# Shaping a nanobody interface with FliN

The target is the flagellar motor switch protein FliN: MQAPTRSPSSSSPSSSPESVMSQINAVDVEISVVLGRSVLPMAQLLKMGRGAVIPLNATESDEVWILANNHPIARGEISISDDRIAITVTRPADVYDYMAGSA

The starting nanobody, numbered sequentially like the target, is: QVQLQESGGGLVQAGGSLRLSCAASGNIDSSIAMGWYRQAPGKEREFVAGIYDGGTKYADSVKGRFTISRDNAKNTVYLQMNSLKPEDTAVYYCAAIVFTILEIYWGQGTQVTVSS

In silico complex, binder last:
Amino acid sequence: MQAPTRSPSSSSPSSSPESVMSQINAVDVEISVVLGRSVLPMAQLLKMGRGAVIPLNATESDEVWILANNHPIARGEISISDDRIAITVTRPADVYDYMAGSA
Amino acid sequence: QVQLQESGGGLVQAGGSLRLSCAASGNIDSSIAMGWYRQAPGKEREFVAGIYDGGTKYADSVKGRFTISRDNAKNTVYLQMNSLKPEDTAVYYCAAIVFTILEIYWGQGTQVTVSS
Repeated sequence: MQAPTRSPSSSSPSSSPESVMSQINAVDVEISVVLGRSVLPMAQLLKMGRGAVIPLNATESDEVWILANNHPIARGEISISDDRIAITVTRPADVYDYMAGSA
Repeated sequence: QVQLQESGGGLVQAGGSLRLSCAASGNIDSSIAMGWYRQAPGKEREFVAGIYDGGTKYADSVKGRFTISRDNAKNTVYLQMNSLKPEDTAVYYCAAIVFTILEIYWGQGTQVTVSS
């Protein structure tokens, strides 16, 4: 990734809009999907073996959260197609609707 | 784990102002939304105001009178309450929503009492 010139002065060049856009286009974004979570006693965790079931705090009607660099950007649905797990984007994230419904 | 500590509640006459603060501590990432909720005696807890990533939202009953703001360096959110009315009397709760783990953390609440 190229580092643009950041300190303008009376005689120095400054970063151009094209240089800033080129740096942005080269940046990778980490996409993660949050299905839910569970809280278990440590003793239960240490006893878990193959085939153990961990229930999550999500219901079957819940859309998953799709995060970009840990920020919610969308909601989605889990599907399995041709032995692959996929997430279909269903709608934009609306953090404030979620907050209002959490009252 | 996130811990929330509210402060700034009290008794105030109608038309007055109060400023609530909520300091968040613990392991907090950048995906946190924060907000204020309130619960009057005998009523359900209701959303008052929220702040996330530079945007805000208010319940209709407080628009124009309340302002939410956030100091990210201090992990503190504020609720400036102006033109207070007796119906604003409630316990006010701070909440933090952490999307990476789908958890909502609540403060212990601060009492606001508006006398007429």

Both the structures and the verdicts on whether binding rises, falls or holds are computed, not measured.

## CDR2 and the end of CDR3

What happens to affinity when Y52->E + Y105->E enters the starting binder, our first baseline? In CDR2, Y52 hydrogen-bonds to target H71 and packs against target P72, V95 and Y96; Y105, in CDR3, has no stable contact.

Predicted affinity falls sharply, so the baseline stands. E52 keeps only a backbone hydrogen bond to target Y96. Losing the ring at 52 is the likely cause, though this step cannot separate the two replacements.

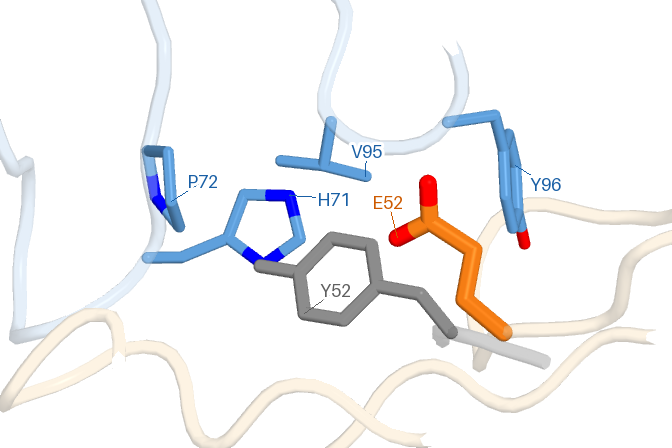
Y52->E is shown with the old side chain gray, the new one orange, and target H71, P72, V95 and Y96 blue. In every panel, a dashed line is a polar contact in that particular model; the discussion ignores those that don't recur across predictions.

Say we introduce I104->V in CDR3, where isoleucine grazes target Y98 and S102. Gain, loss, or no real change?

A large predicted loss, and the replacement is dropped. Valine packs against target Y98, M99 and S102, but binder A33, Y37 and F47 lose contacts with target M99. That rearrangement may cost more than the new packing repays.

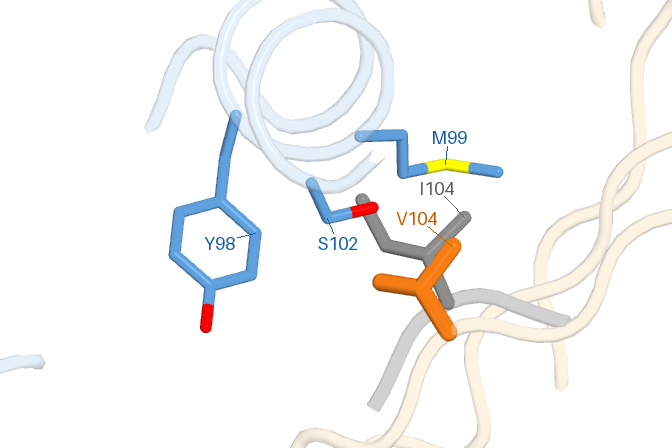
I104->V is shown with target Y98, M99 and S102, the old binder overlaid on the new pose.

## CDR1 and the body of CDR3

Binder M34, in CDR1, only brushes target M99. Does binding go down after M34->Q?

No, predicted binding stays level, and the baseline keeps methionine. Glutamine makes the same glancing contact, probably too slight for its polarity to matter.

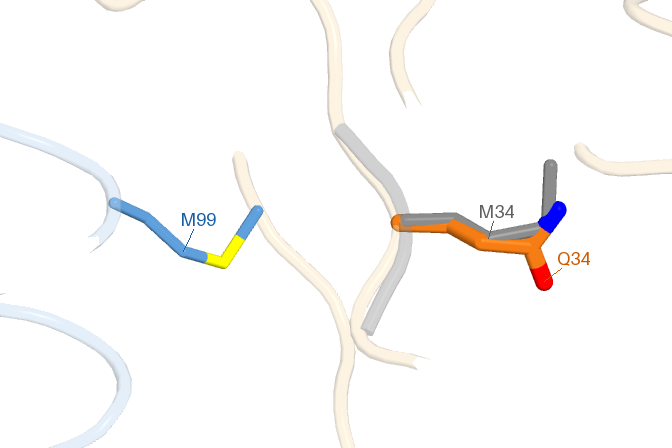
M34->Q is shown beside target M99.

Should F99->G be avoided? This CDR3 phenylalanine rests against target W65, P72, V95 and Y98.

Yes, predicted binding drops, so F99 stays. Glycine merely skims target L67 and N70, and the binder shifts, bringing its I32 against target H71 and its A33 and I97 against target V95. These contacts apparently cannot replace a ring on a hydrophobic patch.

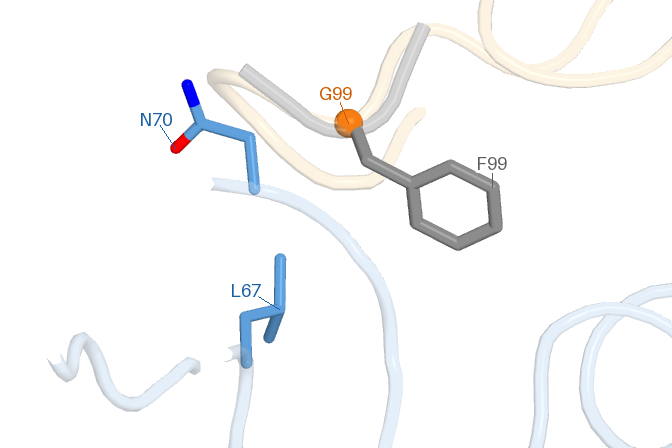
F99->G is shown with target L67 and N70, the old binder overlaid on the new pose.

S30, in the binder's CDR1, lightly touches target H71. Is the S30->L variant a stronger binder?

No, it is predicted to bind about as well, and the baseline is unchanged. Leucine also just grazes target H71, suggesting that extra hydrophobic bulk finds little to cover here.

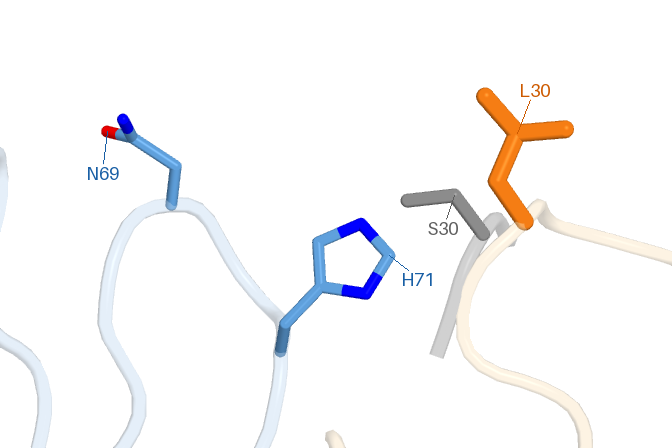
S30->L is shown with target N69 and H71.

Does E103->Y weaken the interaction? This CDR3 glutamate lies against target R37 and forms a salt bridge with it.

No, the modelled interaction tightens, and Y103 joins the baseline. The salt bridge is gone, but tyrosine still packs against target R37. An aromatic ring can pair well with arginine's flat, charged group and is easier to strip of water than a carboxylate, which may explain the gain.

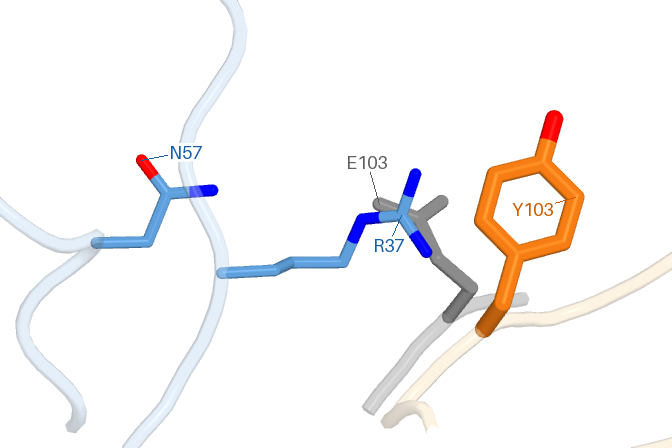
E103->Y is shown with target R37 and N57.

What happens to affinity when F99->L replaces the binder's ring against target W65, P72, V95 and Y98?

Computed affinity falls steeply, and F99 is retained. Of those four target residues, leucine holds only P72 and V95, while binder S31 loses target N70 and H71. Hydrophobicity alone seems insufficient without a ring's shape and reach.

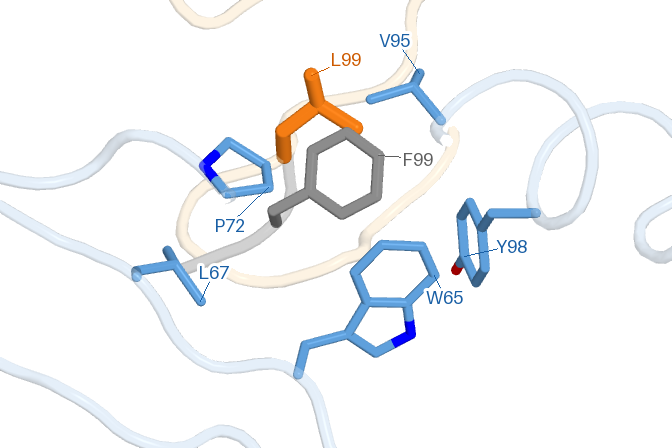
F99->L is shown with target W65, L67, P72, V95 and Y98.

Say we put F99->V into that same four-residue patch. Does binding gain, lose or hold?

It loses heavily in the prediction, leaving the baseline as it is. Valine reaches only target V95. Binder L102 picks up contacts with target Y98, but the short, branched valine probably leaves too much of the patch uncovered.

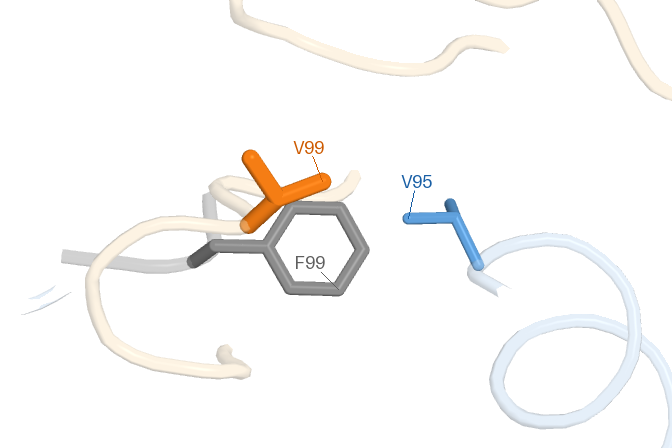
F99->V is shown with target V95, the old binder overlaid on the new pose.

## The loops around target H71 and Y98

Binder Y52 hydrogen-bonds to target H71 and lies against target P72, V95 and Y96. After Y52->G, does binding go down?

Yes, predicted binding goes far down, and tyrosine stays. No reliable pose emerges, so there are no new contacts to read. This lone replacement suggests that the tyrosine is an anchor, although glycine may also loosen CDR2.

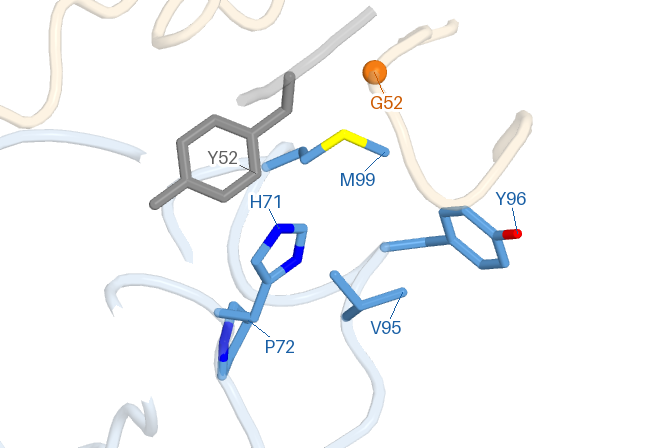
Y52->G is shown with target H71, P72, V95, Y96 and M99.

Should Y52->E + L102->V be avoided? Binder Y52 spans target H71, P72, V95 and Y96, while L102, in CDR3, meets target V34, G36 and W65.

Yes, modelled binding drops, and neither replacement is kept. The binder repositions, with E52 only brushing target H71, V95 and Y96, and V102 moving to target L67, N70 and Y98. A charge probably suits the tyrosine's largely nonpolar site poorly, but each replacement's share is unknown.

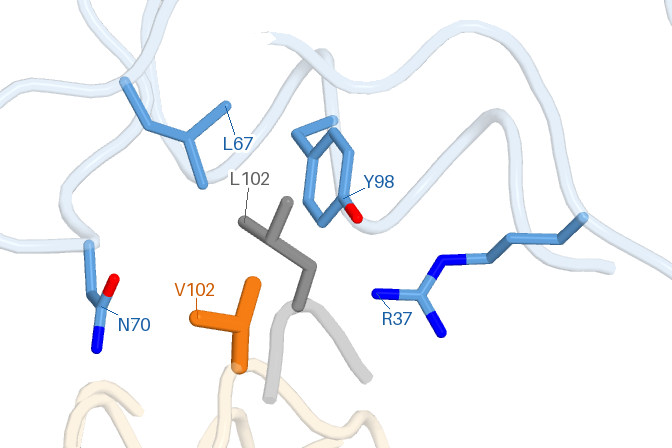
L102->V is shown with target R37, L67, N70 and Y98, the old binder overlaid on the new pose.

Is the S31->T + I97->V variant a stronger binder? S31, in CDR1, contacts target N70 and H71; I97, in CDR3, contacts the helical target residues Y98 and M99.

Yes, it is predicted to be stronger and becomes the baseline. Both new residues keep the same partners, and framework Y37 gains packing against target M99. Adding one carbon and removing another may refine the fit, but neither replacement can take the credit alone.

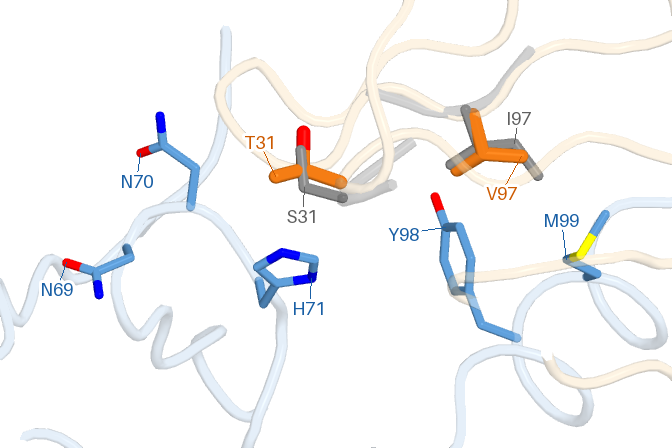
S31->T + I97->V is shown with target N69, N70, H71, Y98 and M99.

Does Y52->G + Y103->F weaken the interaction? The first tyrosine engages target H71, P72, V95 and Y96, and the second leans on target R37.

Yes, the predicted interaction weakens greatly, and both tyrosines remain. The variant has no dependable pose. Y52->G is damaging by itself and could account for this, so the step says little about the hydroxyl of Y103.

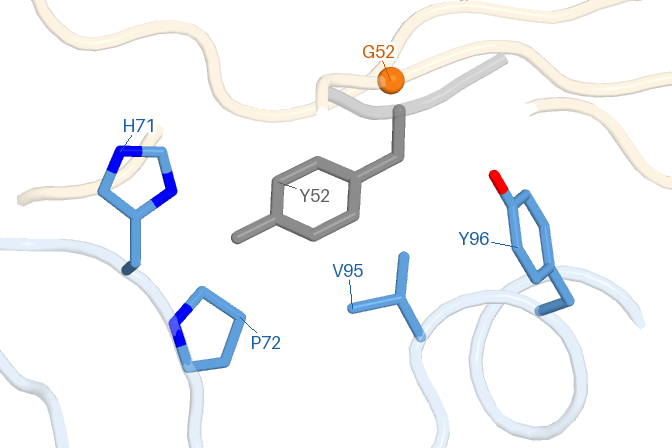
Y52->G is shown with target H71, P72, V95 and Y96, the variant overlaid on the earlier pose.

What happens to affinity with T31->S + Y103->E, which restores two starting residues? Binder T31 sits against target N70 and H71, and Y103 against target R37.

Predicted affinity falls, so the baseline holds. Serine keeps the same partners and glutamate regains its salt bridge, but binder I101 loses a backbone hydrogen bond to target R37. This fits the earlier preference for tyrosine at 103, though position 31 may contribute.

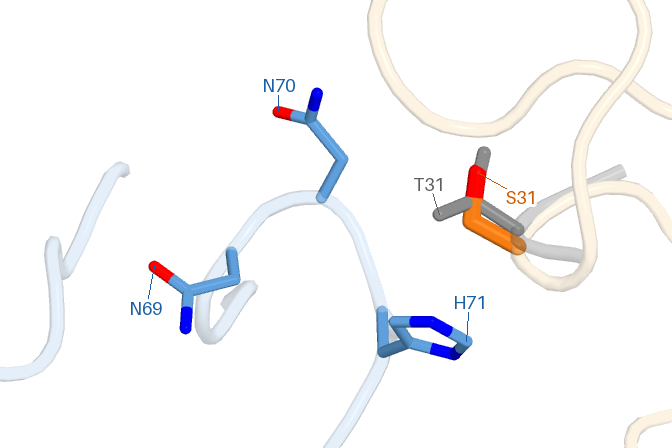
T31->S is shown with target N69, N70 and H71.

## Along the target's N70 loop

Say we make S30->E, where the binder's serine has only a faint contact with target H71. Gain, loss, or no real change?

No real change is predicted, and serine stays. Glutamate does pack against target H71, but with leucine also neutral, this looks like a tolerant edge position.

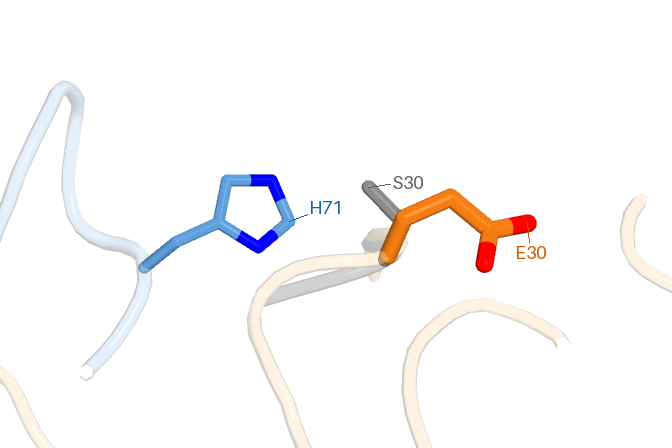
S30->E is shown beside target H71.

Does binding decline once F99->S removes the binder's ring from target W65, P72, V95 and Y98?

Yes, computed binding declines sharply, and the replacement is discarded. The variant cannot be placed with confidence. A small polar side chain presumably cannot cover this patch, consistent with the other losses at 99.

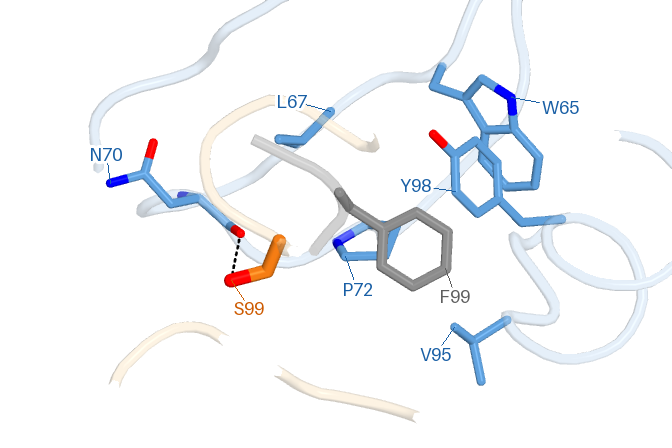
F99->S is shown with target W65, L67, N70, P72, V95 and Y98.

Should T100->R + I104->T be avoided? In CDR3, T100 nestles against target L67 and N70, while I104 skims target Y98 and S102.

Yes, predicted binding drops a long way, and neither is carried forward. No trustworthy pose is available to explain why. Arginine may crowd its site, or position 104 may need isoleucine, as the valine result suggests.

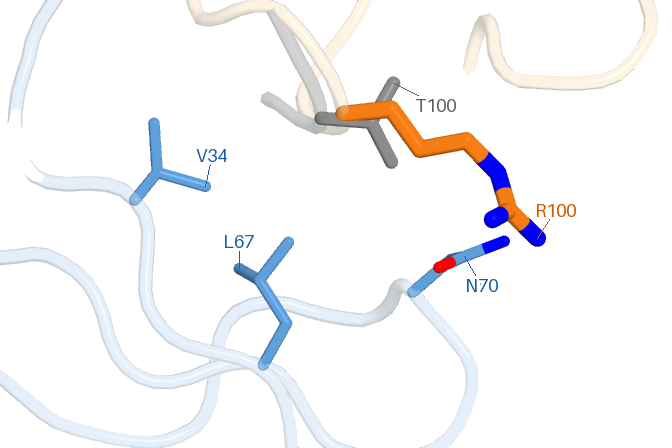
T100->R is shown with target V34, L67 and N70, the variant overlaid on the earlier pose.

Binder T31 rests on target N70 and H71. Is the T31->M variant a stronger binder?

No, it is predicted to be much weaker, so threonine stays. Methionine finds no lasting contact, and binder A33 loses target M99. A site that accepts serine and threonine probably has no place for this longer side chain.

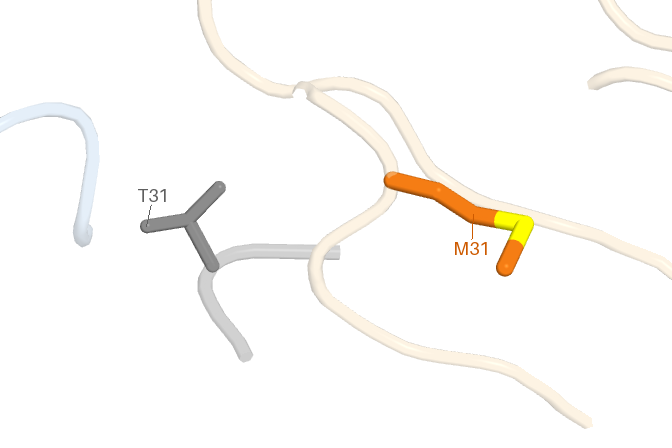
T31->M is shown with the old binder overlaid on the new pose.

## The whole interface

The best design carries S31->T + I97->V + E103->Y. It has a confidently modelled interface and is predicted to bind far better than the start.

Its sequence is: QVQLQESGGGLVQAGGSLRLSCAASGNIDSTIAMGWYRQAPGKEREFVAGIYDGGTKYADSVKGRFTISRDNAKNTVYLQMNSLKPEDTAVYYCAAVVFTILYIYWGQGTQVTVSS

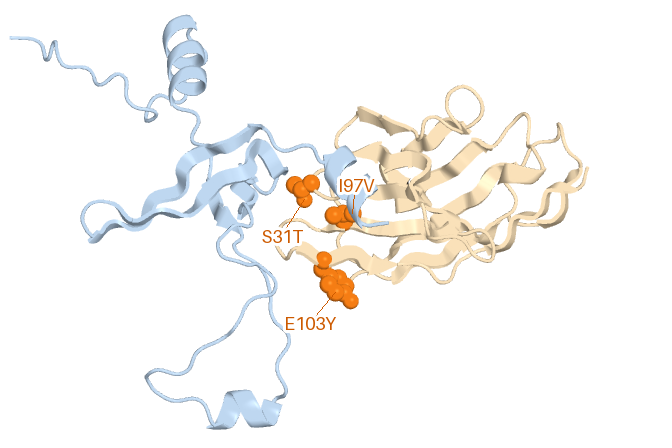
The final complex shows the target in pale blue and the binder in pale orange, with side chains that differ from the start as orange spheres.

The predictions favor three aromatic residues on the binder: Y52 against target H71, P72, V95 and Y96; F99 against target W65, P72, V95 and Y98; and Y103, in preference to glutamate, against target R37. They also favor compact T31 beside target N70 and H71, paired with nonpolar V97 on the target helix. In the favored pose, binder A33, Y37 and F47 surround target M99, while binder T100 and L102 reach the target's strands.

Binder position 30 accepts leucine or glutamate, and 34 accepts glutamine, without predicted benefit. The predictions argue against removing the ring at 52 or 99, placing a long side chain like methionine at 31, or shortening I104, even though its own contacts look slight.